A partner for the DUF3024 domain-containing protein of Gammaproteobacteria has to solve a mixed chemical problem. The site presents aliphatic and methionine side chains on strands and helices, bordered by charged loops, and any polar group covered along with them must be compensated for the water it loses. Here a 71-residue minibinder was varied against that surface, each step being compared with the best design so far, called the baseline. All structures and changes in binding were computed, and none was checked by experiment.

Target sequence: MTVSKLEEMSDRIELAHQRVQKDFQDINPVVGLSRKMRDIGYDVDVIMIDCHSTKRRIILLLHDDSPNTVRYQFAFLDKDPGDQYEDISHQELSEQMLYDWMVSYFSKTNL

Starting binder: QKLTREELEELIIPTLVRFIARMTREYYEKGLFPYSGPLTLDYDLGEEWDKAFKEIVKELREEAKDYLEER

Computed backbone of the complex, before any changes:
């Protein structure tokens, strides 16, 4: 009950990350968090899940004003992310869905 | 209120995320990896980067207001 939306998502990401590393040695995601937007008045946490081997990035935005919604984008490490984000329910973005996203998006497409 | 804030956020937040993404790319290129740990870890970009970030946000807010009002 007192666990924040950010802590809930972090737990799901950590579990998915452990499974991805166990199942795929070539997919070694690095997860980072930035709370810098709060220093300038935007109540948004930015999570980036990075795959260096494929140069791909998953961006998650958690906004305090919309706590039940996660905004996300499938992006790239070596390019600027786009302007458009998709919405998904915070409750629906489960550990399993994050695992599936990491496996599908961080896999090399021409294998 | 909802209209104006949402329009500002739609213009500003993606640009700020783009700035953060560029900073993480420089972080990796310098061999400075984010510390692995609890989710509350922030990329530590240093005081000079924080100042530059605030200046860009100030300019973007001014630009976004002009865009919204002129349209």
């Amino acid at each position: 009950m007192t666990v924040s939306k950010l802590e809930e998502m972090s737990d799901r990401i950590e579990l998915a990350h452990q499974r991805v590393q166990k199942d795929f040695q070539d997919i070694n995601p690095v997860v980072g968090l930035s709370r810098k937007m709060r220093d300038i008045g935007y109540d948004v946490d930015v999570i980036m899940i990075d795959c260096h081997s494929t140069k791909r990035r998953i961006i998650l935005l958690l906004h305090d004003d919309s706590p039940n919604t996660v905004r996300y984008q499938f992006a790239f490490l070596d390019k600027d992310p786009g302007d458009q984000y998709e919405d998904i329910s915070h409750q629906e973005l489960s550990e399993q869905m994050l695992y599936d996203w990491m496996v599908s998006y961080f896999s090399k497409t021409n294998l | 209120q909802k209209l104006t804030r949402e329009e500002l956020e739609e213009l500003i937040i993606p640009t700020l995320v783009r700035f953060i993404a560029r900073m993480t790319r420089e972080y990796y290129e310098k061999g400075l990896f984010p510390y692995s740990g609890p989710l509350t870890l922030d990329y530590d970009l240093g005081e000079e980067w924080d100042k530059a970030f605030k200046e860009i946000v100030k300019e973007l807010r001014e630009e976004a207001k002009d865009y919204l009002e002129e349209r």

In the starting model, the binder's first helix laid L16, V17 and I20 across a nonpolar patch that included target M37, M48, I59 and L61. Binder R18 and R22 formed salt bridges with target D83 and D80, respectively. The binder's connecting loop ran beside the target strand around L33, and its second helix covered target K36 and I40.

The first step, T24I in the first helix, was predicted to be neutral. The threonine had made a hydrogen bond to target R57, whereas isoleucine rested against target M48, and binder I12 and L39 lost some packing elsewhere. The new nonpolar contact may have roughly repaid these losses. The starting design remained the baseline.

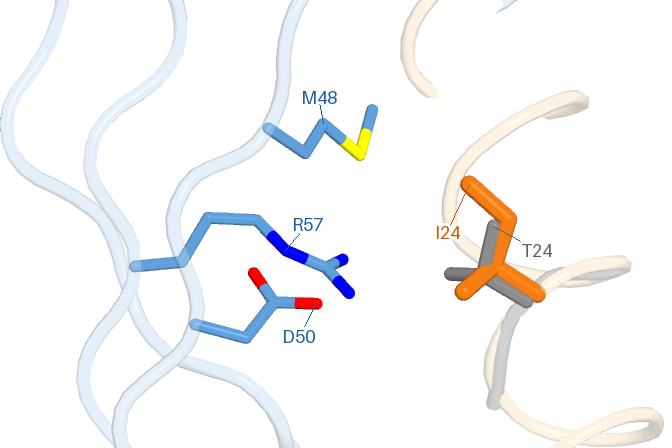
T24I is shown with target M48, D50 and R57, with the old side chain in gray, the new one in orange and target residues in blue. Only one of the repeated predictions is pictured each time, with dashes for its possible hydrogen bonds; only those that persist from model to model count as bonds in the text.

For I12L, L39F and F53Y together, the prediction was no change in binding. Leucine at binder position 12 met target Y42 as isoleucine had. In the loop, L39 had touched target L6, S10, L33 and I47, of which phenylalanine kept only S10. In the second helix, tyrosine at 53 retained target I40 but lost K36. The thinner contacts brought no evident penalty, and the substitutions were not retained.

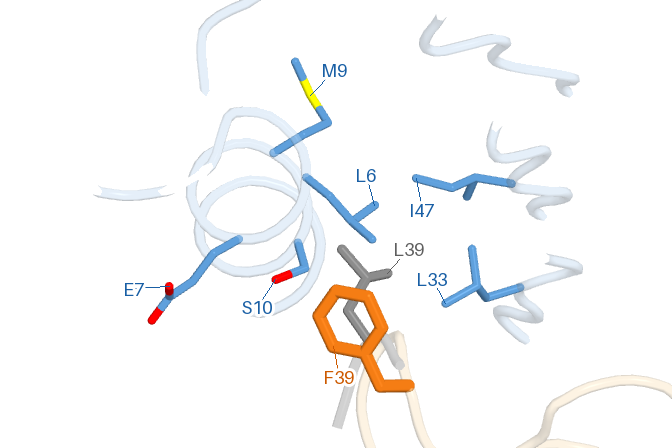
L39F is shown with target L6, E7, M9, S10, L33 and I47.

L32I, in the binder's loop, was modelled as probably indistinguishable from the baseline. Neither isomer made a lasting contact with the target, so moving the branch point presumably altered little that the target could sense. Leucine stayed.

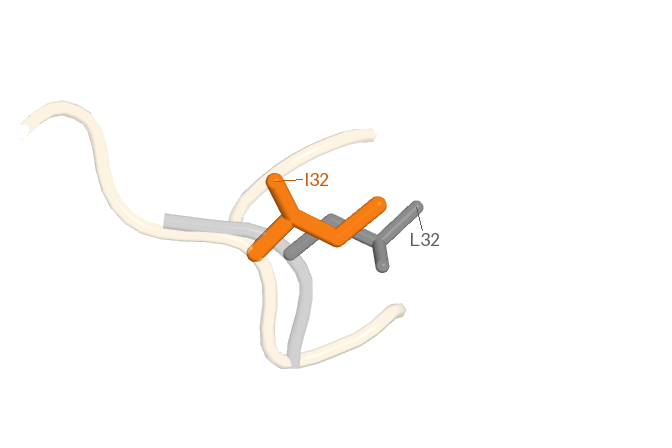
L32I is shown alone, with no target residue near enough to be drawn.

The calculation estimated that R61F, in the second helix, left binding about the same. Arginine had donated a hydrogen bond to the backbone of target I40, and phenylalanine found no steady partner. Elsewhere, binder R25, G37 and T40 gained hydrogen bonds to target K79, H17 and V31, respectively, while binder L39 left target L33. These shifts may have offset one another, and the baseline stood.

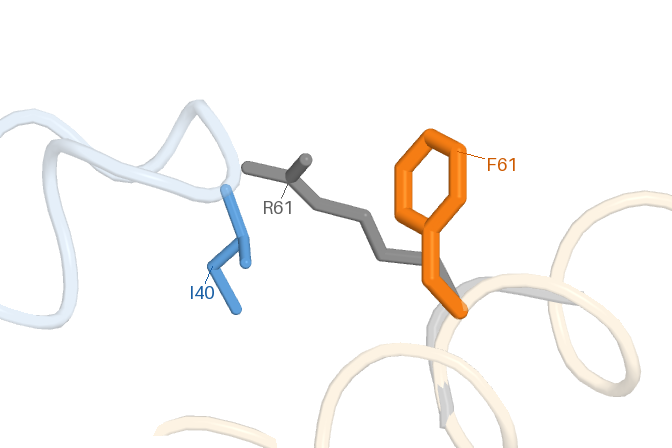
R61F is shown with target I40, with the old binder superimposed on the new pose.

With Y35R in its loop, the binder was expected to gain affinity. Tyrosine had had no persistent target contact, but arginine lay against target H52. Binder S36 and G37 also engaged target N28, and L39 formed a main-chain hydrogen bond with target V31, although some packing against target M37 and S10 disappeared. Since the arginine made no salt bridge, the benefit plausibly came from a better seated loop. Y35R entered the baseline.

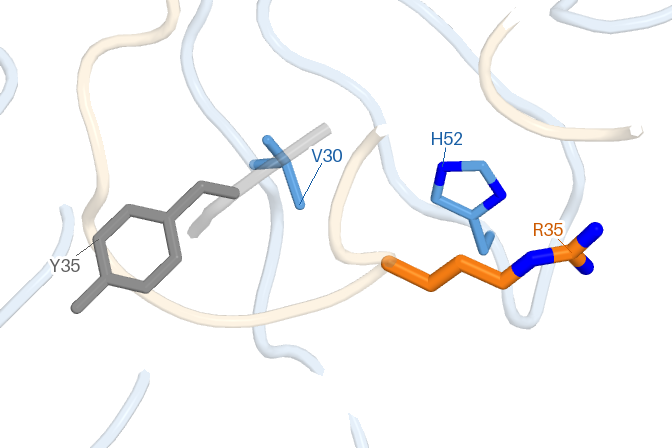
Y35R is shown with target V30 and H52, with the old binder superimposed on the new pose.

The adjacent loop substitutions P38F, L39Y and T40M were assessed together, and the computed verdict was a gain. Proline had touched target H17, whereas F38 lay against target V30 and made main-chain hydrogen bonds with P29 and V31. Binder position 39 exchanged its backbone bond to target V31 for a hydrogen bond to the backbone of S10 and packing against I13, E14, H17 and V31. Binder M40 covered target V31, G32 and L33, a stretch that threonine had only grazed. The loop's contacts with target N28 were lost.

Replacing proline frees a backbone NH for strand pairing, and larger side chains can bury more surface. Either effect could have helped, but no single substitution could be credited. All three were carried forward.

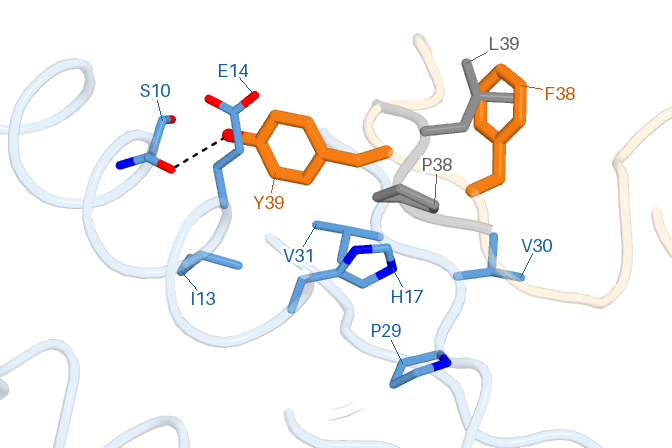
L39Y and P38F are shown with target S10, I13, E14, H17, P29, V30 and V31.

The prediction for R61K was no change. In this baseline the arginine only brushed target I40, and lysine made no steady contact, so there was apparently little to lose. Arginine was kept.

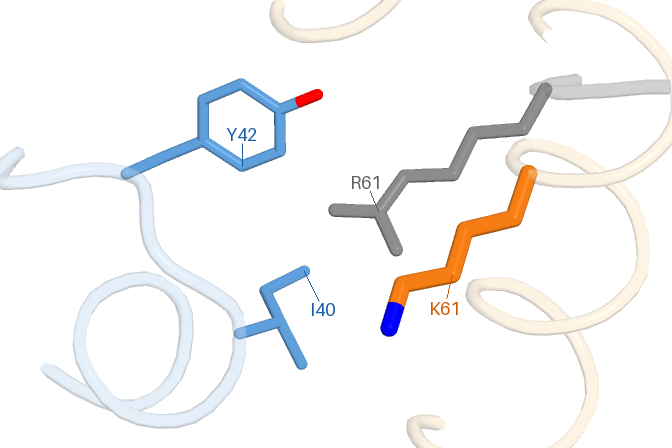
R61K is shown with target I40 and Y42.

R25M, in the first helix, was computed to bind probably as well as the baseline and was not adopted. Arginine had lain along target L77 and D78, bonded to the backbone of K79 and formed a salt bridge with D80. Methionine kept only the L77 contact. Polar interactions at a rim often barely repay the cost of desolvation, which may explain the tolerance.

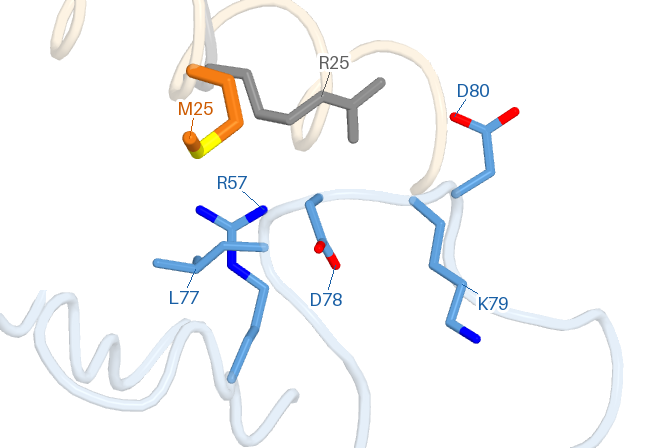
R25M is shown with target R57, L77, D78, K79 and D80.

By the model's estimate, R35Y, M40F and L41K together diminished binding. The restored tyrosine still touched target H52, and F40 reached target L6, S10, V31, L33 and I47. The sharpest change was at binder position 41, where leucine had rested on target V30 and paired its backbone with V31 and L33, while lysine scarcely reached L33. Contacts along the first helix shifted too. Disrupted strand pairing was a plausible cause, although L41K was never tested alone. The set was discarded.

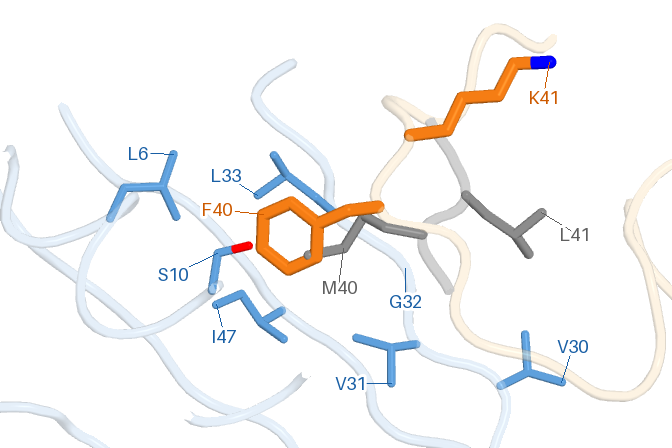
M40F and L41K are shown with target L6, S10, V30, V31, G32, L33 and I47.

A binder carrying A21F, S36Y and D50Y was expected to suffer a large fall in affinity. In the baseline, A21 of the first helix sat against target P81, loop residue S36 skimmed target N28 and V30, and D50 of the second helix formed a salt bridge with target K36. The variant could not be placed reliably on the target, so its contacts offered no explanation. Crowding by the aromatic rings and loss of the ion pair were both possible. None of the three was kept.

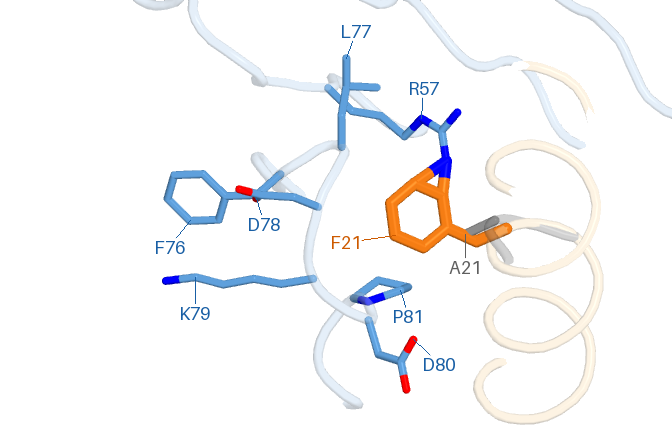
A21F is shown with target R57 and the stretch from F76 to P81.

R18M, in the first helix, received a neutral prediction. Methionine preserved the packing against target D80 and P81 but gave up the salt bridge to D83, while binder V17 gained contact with target V46. The aliphatic portion of arginine may thus have supplied much of what this position offered. The baseline was unchanged.

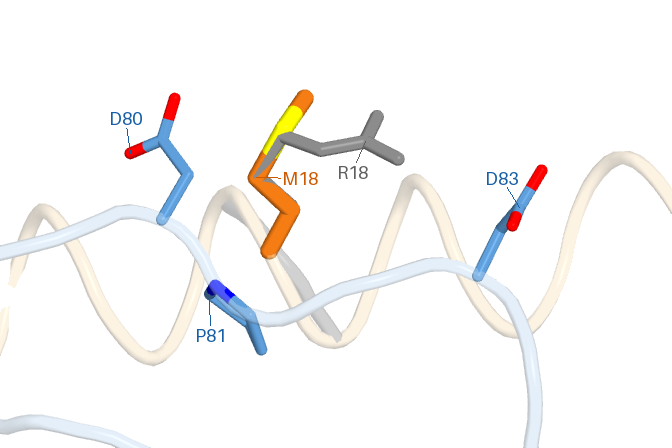
R18M is shown with target D80, P81 and D83.

For V57I, in the second helix, the computed result was no change in binding. Both side chains leaned on target I40, and the added carbon found no new partner. Valine remained.

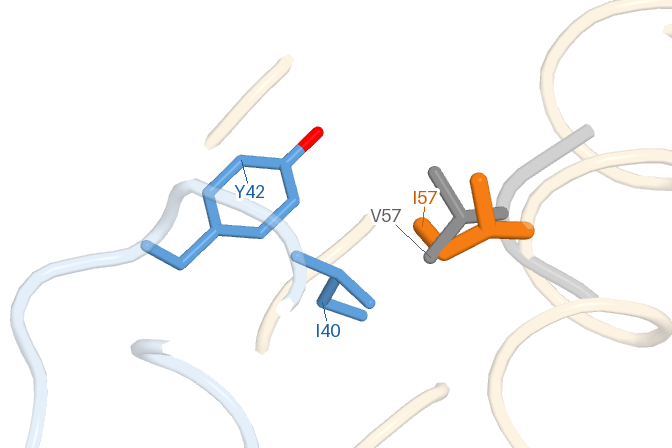
V57I is shown with target I40 and Y42.

P14I was modelled as probably tighter than the baseline. Both residues touched target D83, so the local contact did not explain the gain. Farther off, binder E9 and R61 acquired hydrogen bonds to target Y42 as L16 left it, and binder K54 replaced V57 against target I40. Proline lacks the amide hydrogen needed for regular helical bonding, and its removal from the first helix may have let the binder settle more favorably. P14I joined the baseline.

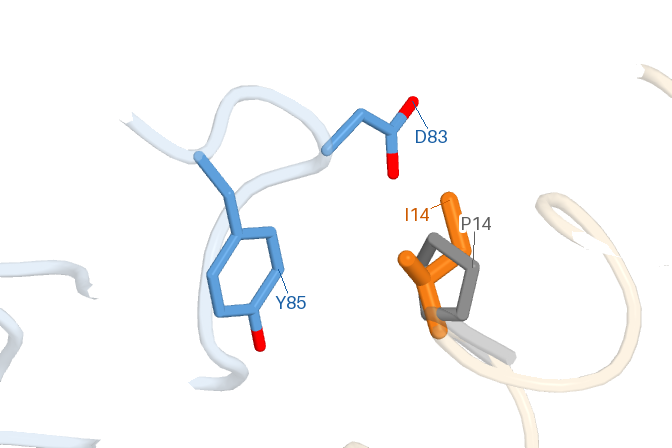
P14I is shown with target D83 and Y85.

On this new background, R61K was estimated to leave binding unchanged. Arginine now had a hydrogen bond to target Y42, which lysine only grazed, and binder E9 and I13 also lost interactions with that ring. This network appeared dispensable, but lysine offered no advantage and was set aside.

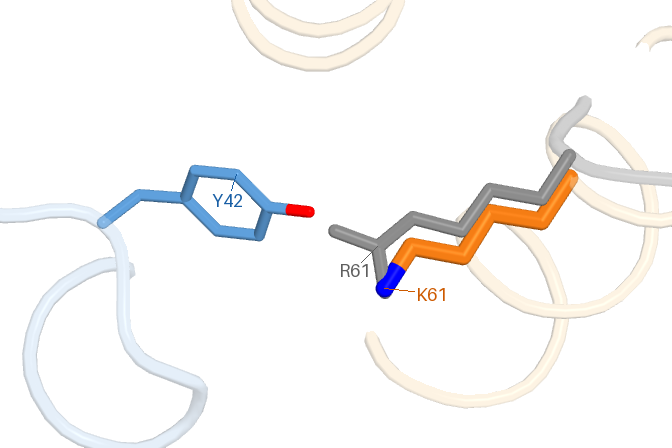
R61K is shown with target Y42.

With I20A in the first helix, affinity was predicted to fall steeply. Isoleucine had pressed against V46 and M48 on the target's strands, whereas alanine hardly reached M48. The binder's loop also lost contacts with target N28, V30 and V31, and new packing by binder L16 and F38 did not compensate. Truncation probably left a poorly filled space in the hydrophobic interface. Isoleucine was retained.

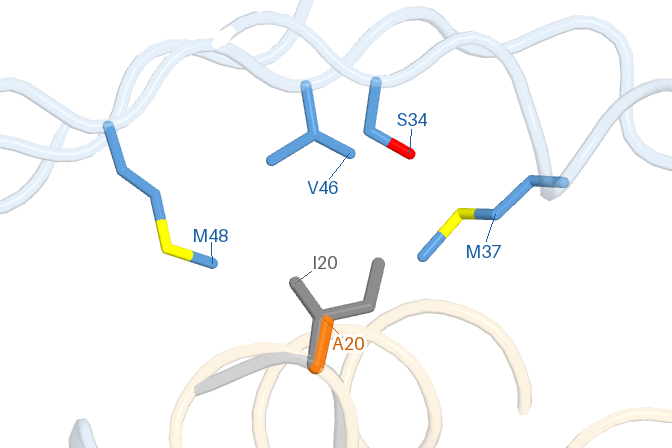
I20A is shown with target S34, M37, V46 and M48.

The computed verdict on the neighboring substitution A21G was neutral. Glycine lost alanine's contact with target P81 and came only marginally near target M48 and R57, while binder R25 gained a hydrogen bond to the backbone of target L77. The methyl group seemed to contribute little on balance, and the baseline stood.

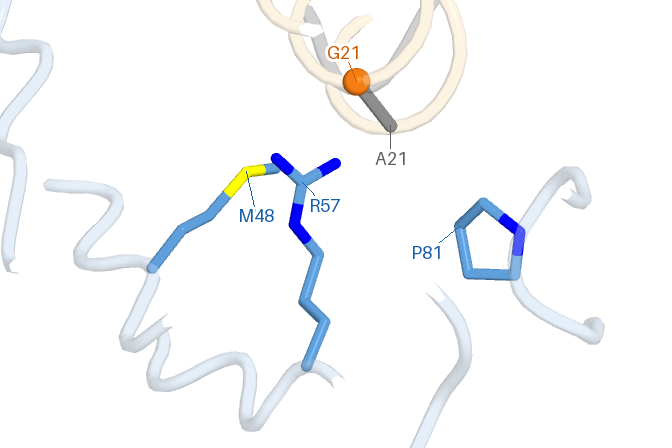
A21G is shown with target M48, R57 and P81.

The prediction for I20L, Y43I and R61K together was no change. Leucine preserved the contacts with target V46 and M48 and added S34. In the loop, I43 reproduced tyrosine's packing against target G32, L33, S34 and M48, along with its backbone bond to L33. Lysine again lost the bond to target Y42, and binder E9 switched from Y42 to target H63, among other shifts. Keeping nonpolar bulk at positions 20 and 43 apparently sufficed. The set was not adopted.

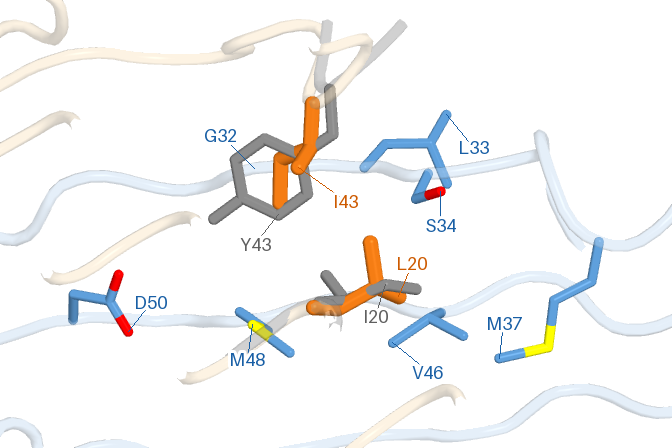
Y43I and I20L are shown with target G32, L33, S34, M37, V46, M48 and D50.

The best design overall therefore carried P14I, Y35R, P38F, L39Y and T40M. It was predicted to bind far better than the starting design, and its interface was modelled with confidence.

Final binder: QKLTREELEELIIITLVRFIARMTREYYEKGLFPRSGFYMLDYDLGEEWDKAFKEIVKELREEAKDYLEER

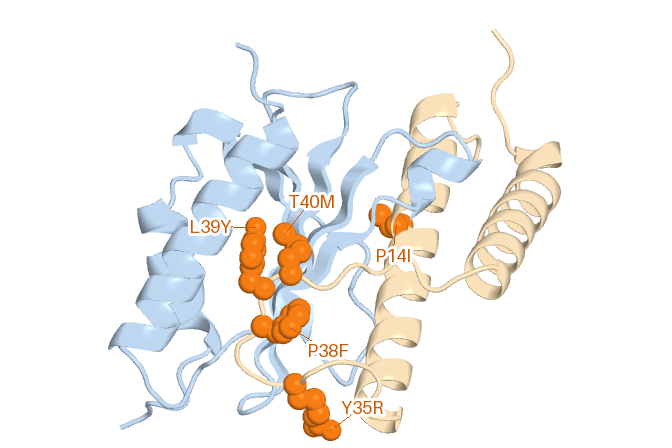
The final complex is shown with the target in pale blue, the binder in pale orange and the side chains that differ from the start as orange spheres.

Taken together, the predictions favored a binder that filled the target's hydrophobic patch with a helix and paired a loop with the adjoining strand. In the helix, position 20 needed a substantial aliphatic side chain over target V46 and M48, with isoleucine serving and leucine tolerated in combination. Binder I13, L16 and V17 extended that nonpolar face, and isoleucine was preferred to proline at 14. In the loop, the favored arrangement placed R35 against target H52, followed by the large residues F38, Y39 and M40 as a group, with the backbones of 38, 41 and 43 bonded along target P29, V31 and L33.

The models were largely indifferent to the individual salt bridges of binder R18 and R25 and to the hydrogen bonds of T24 and R61. They argued against shrinking position 20 to alanine. With less certainty, because the substitutions came in groups, they also disfavored lysine in place of L41 in the pairing segment and the joint introduction of aromatic bulk at binder positions 21, 36 and 50.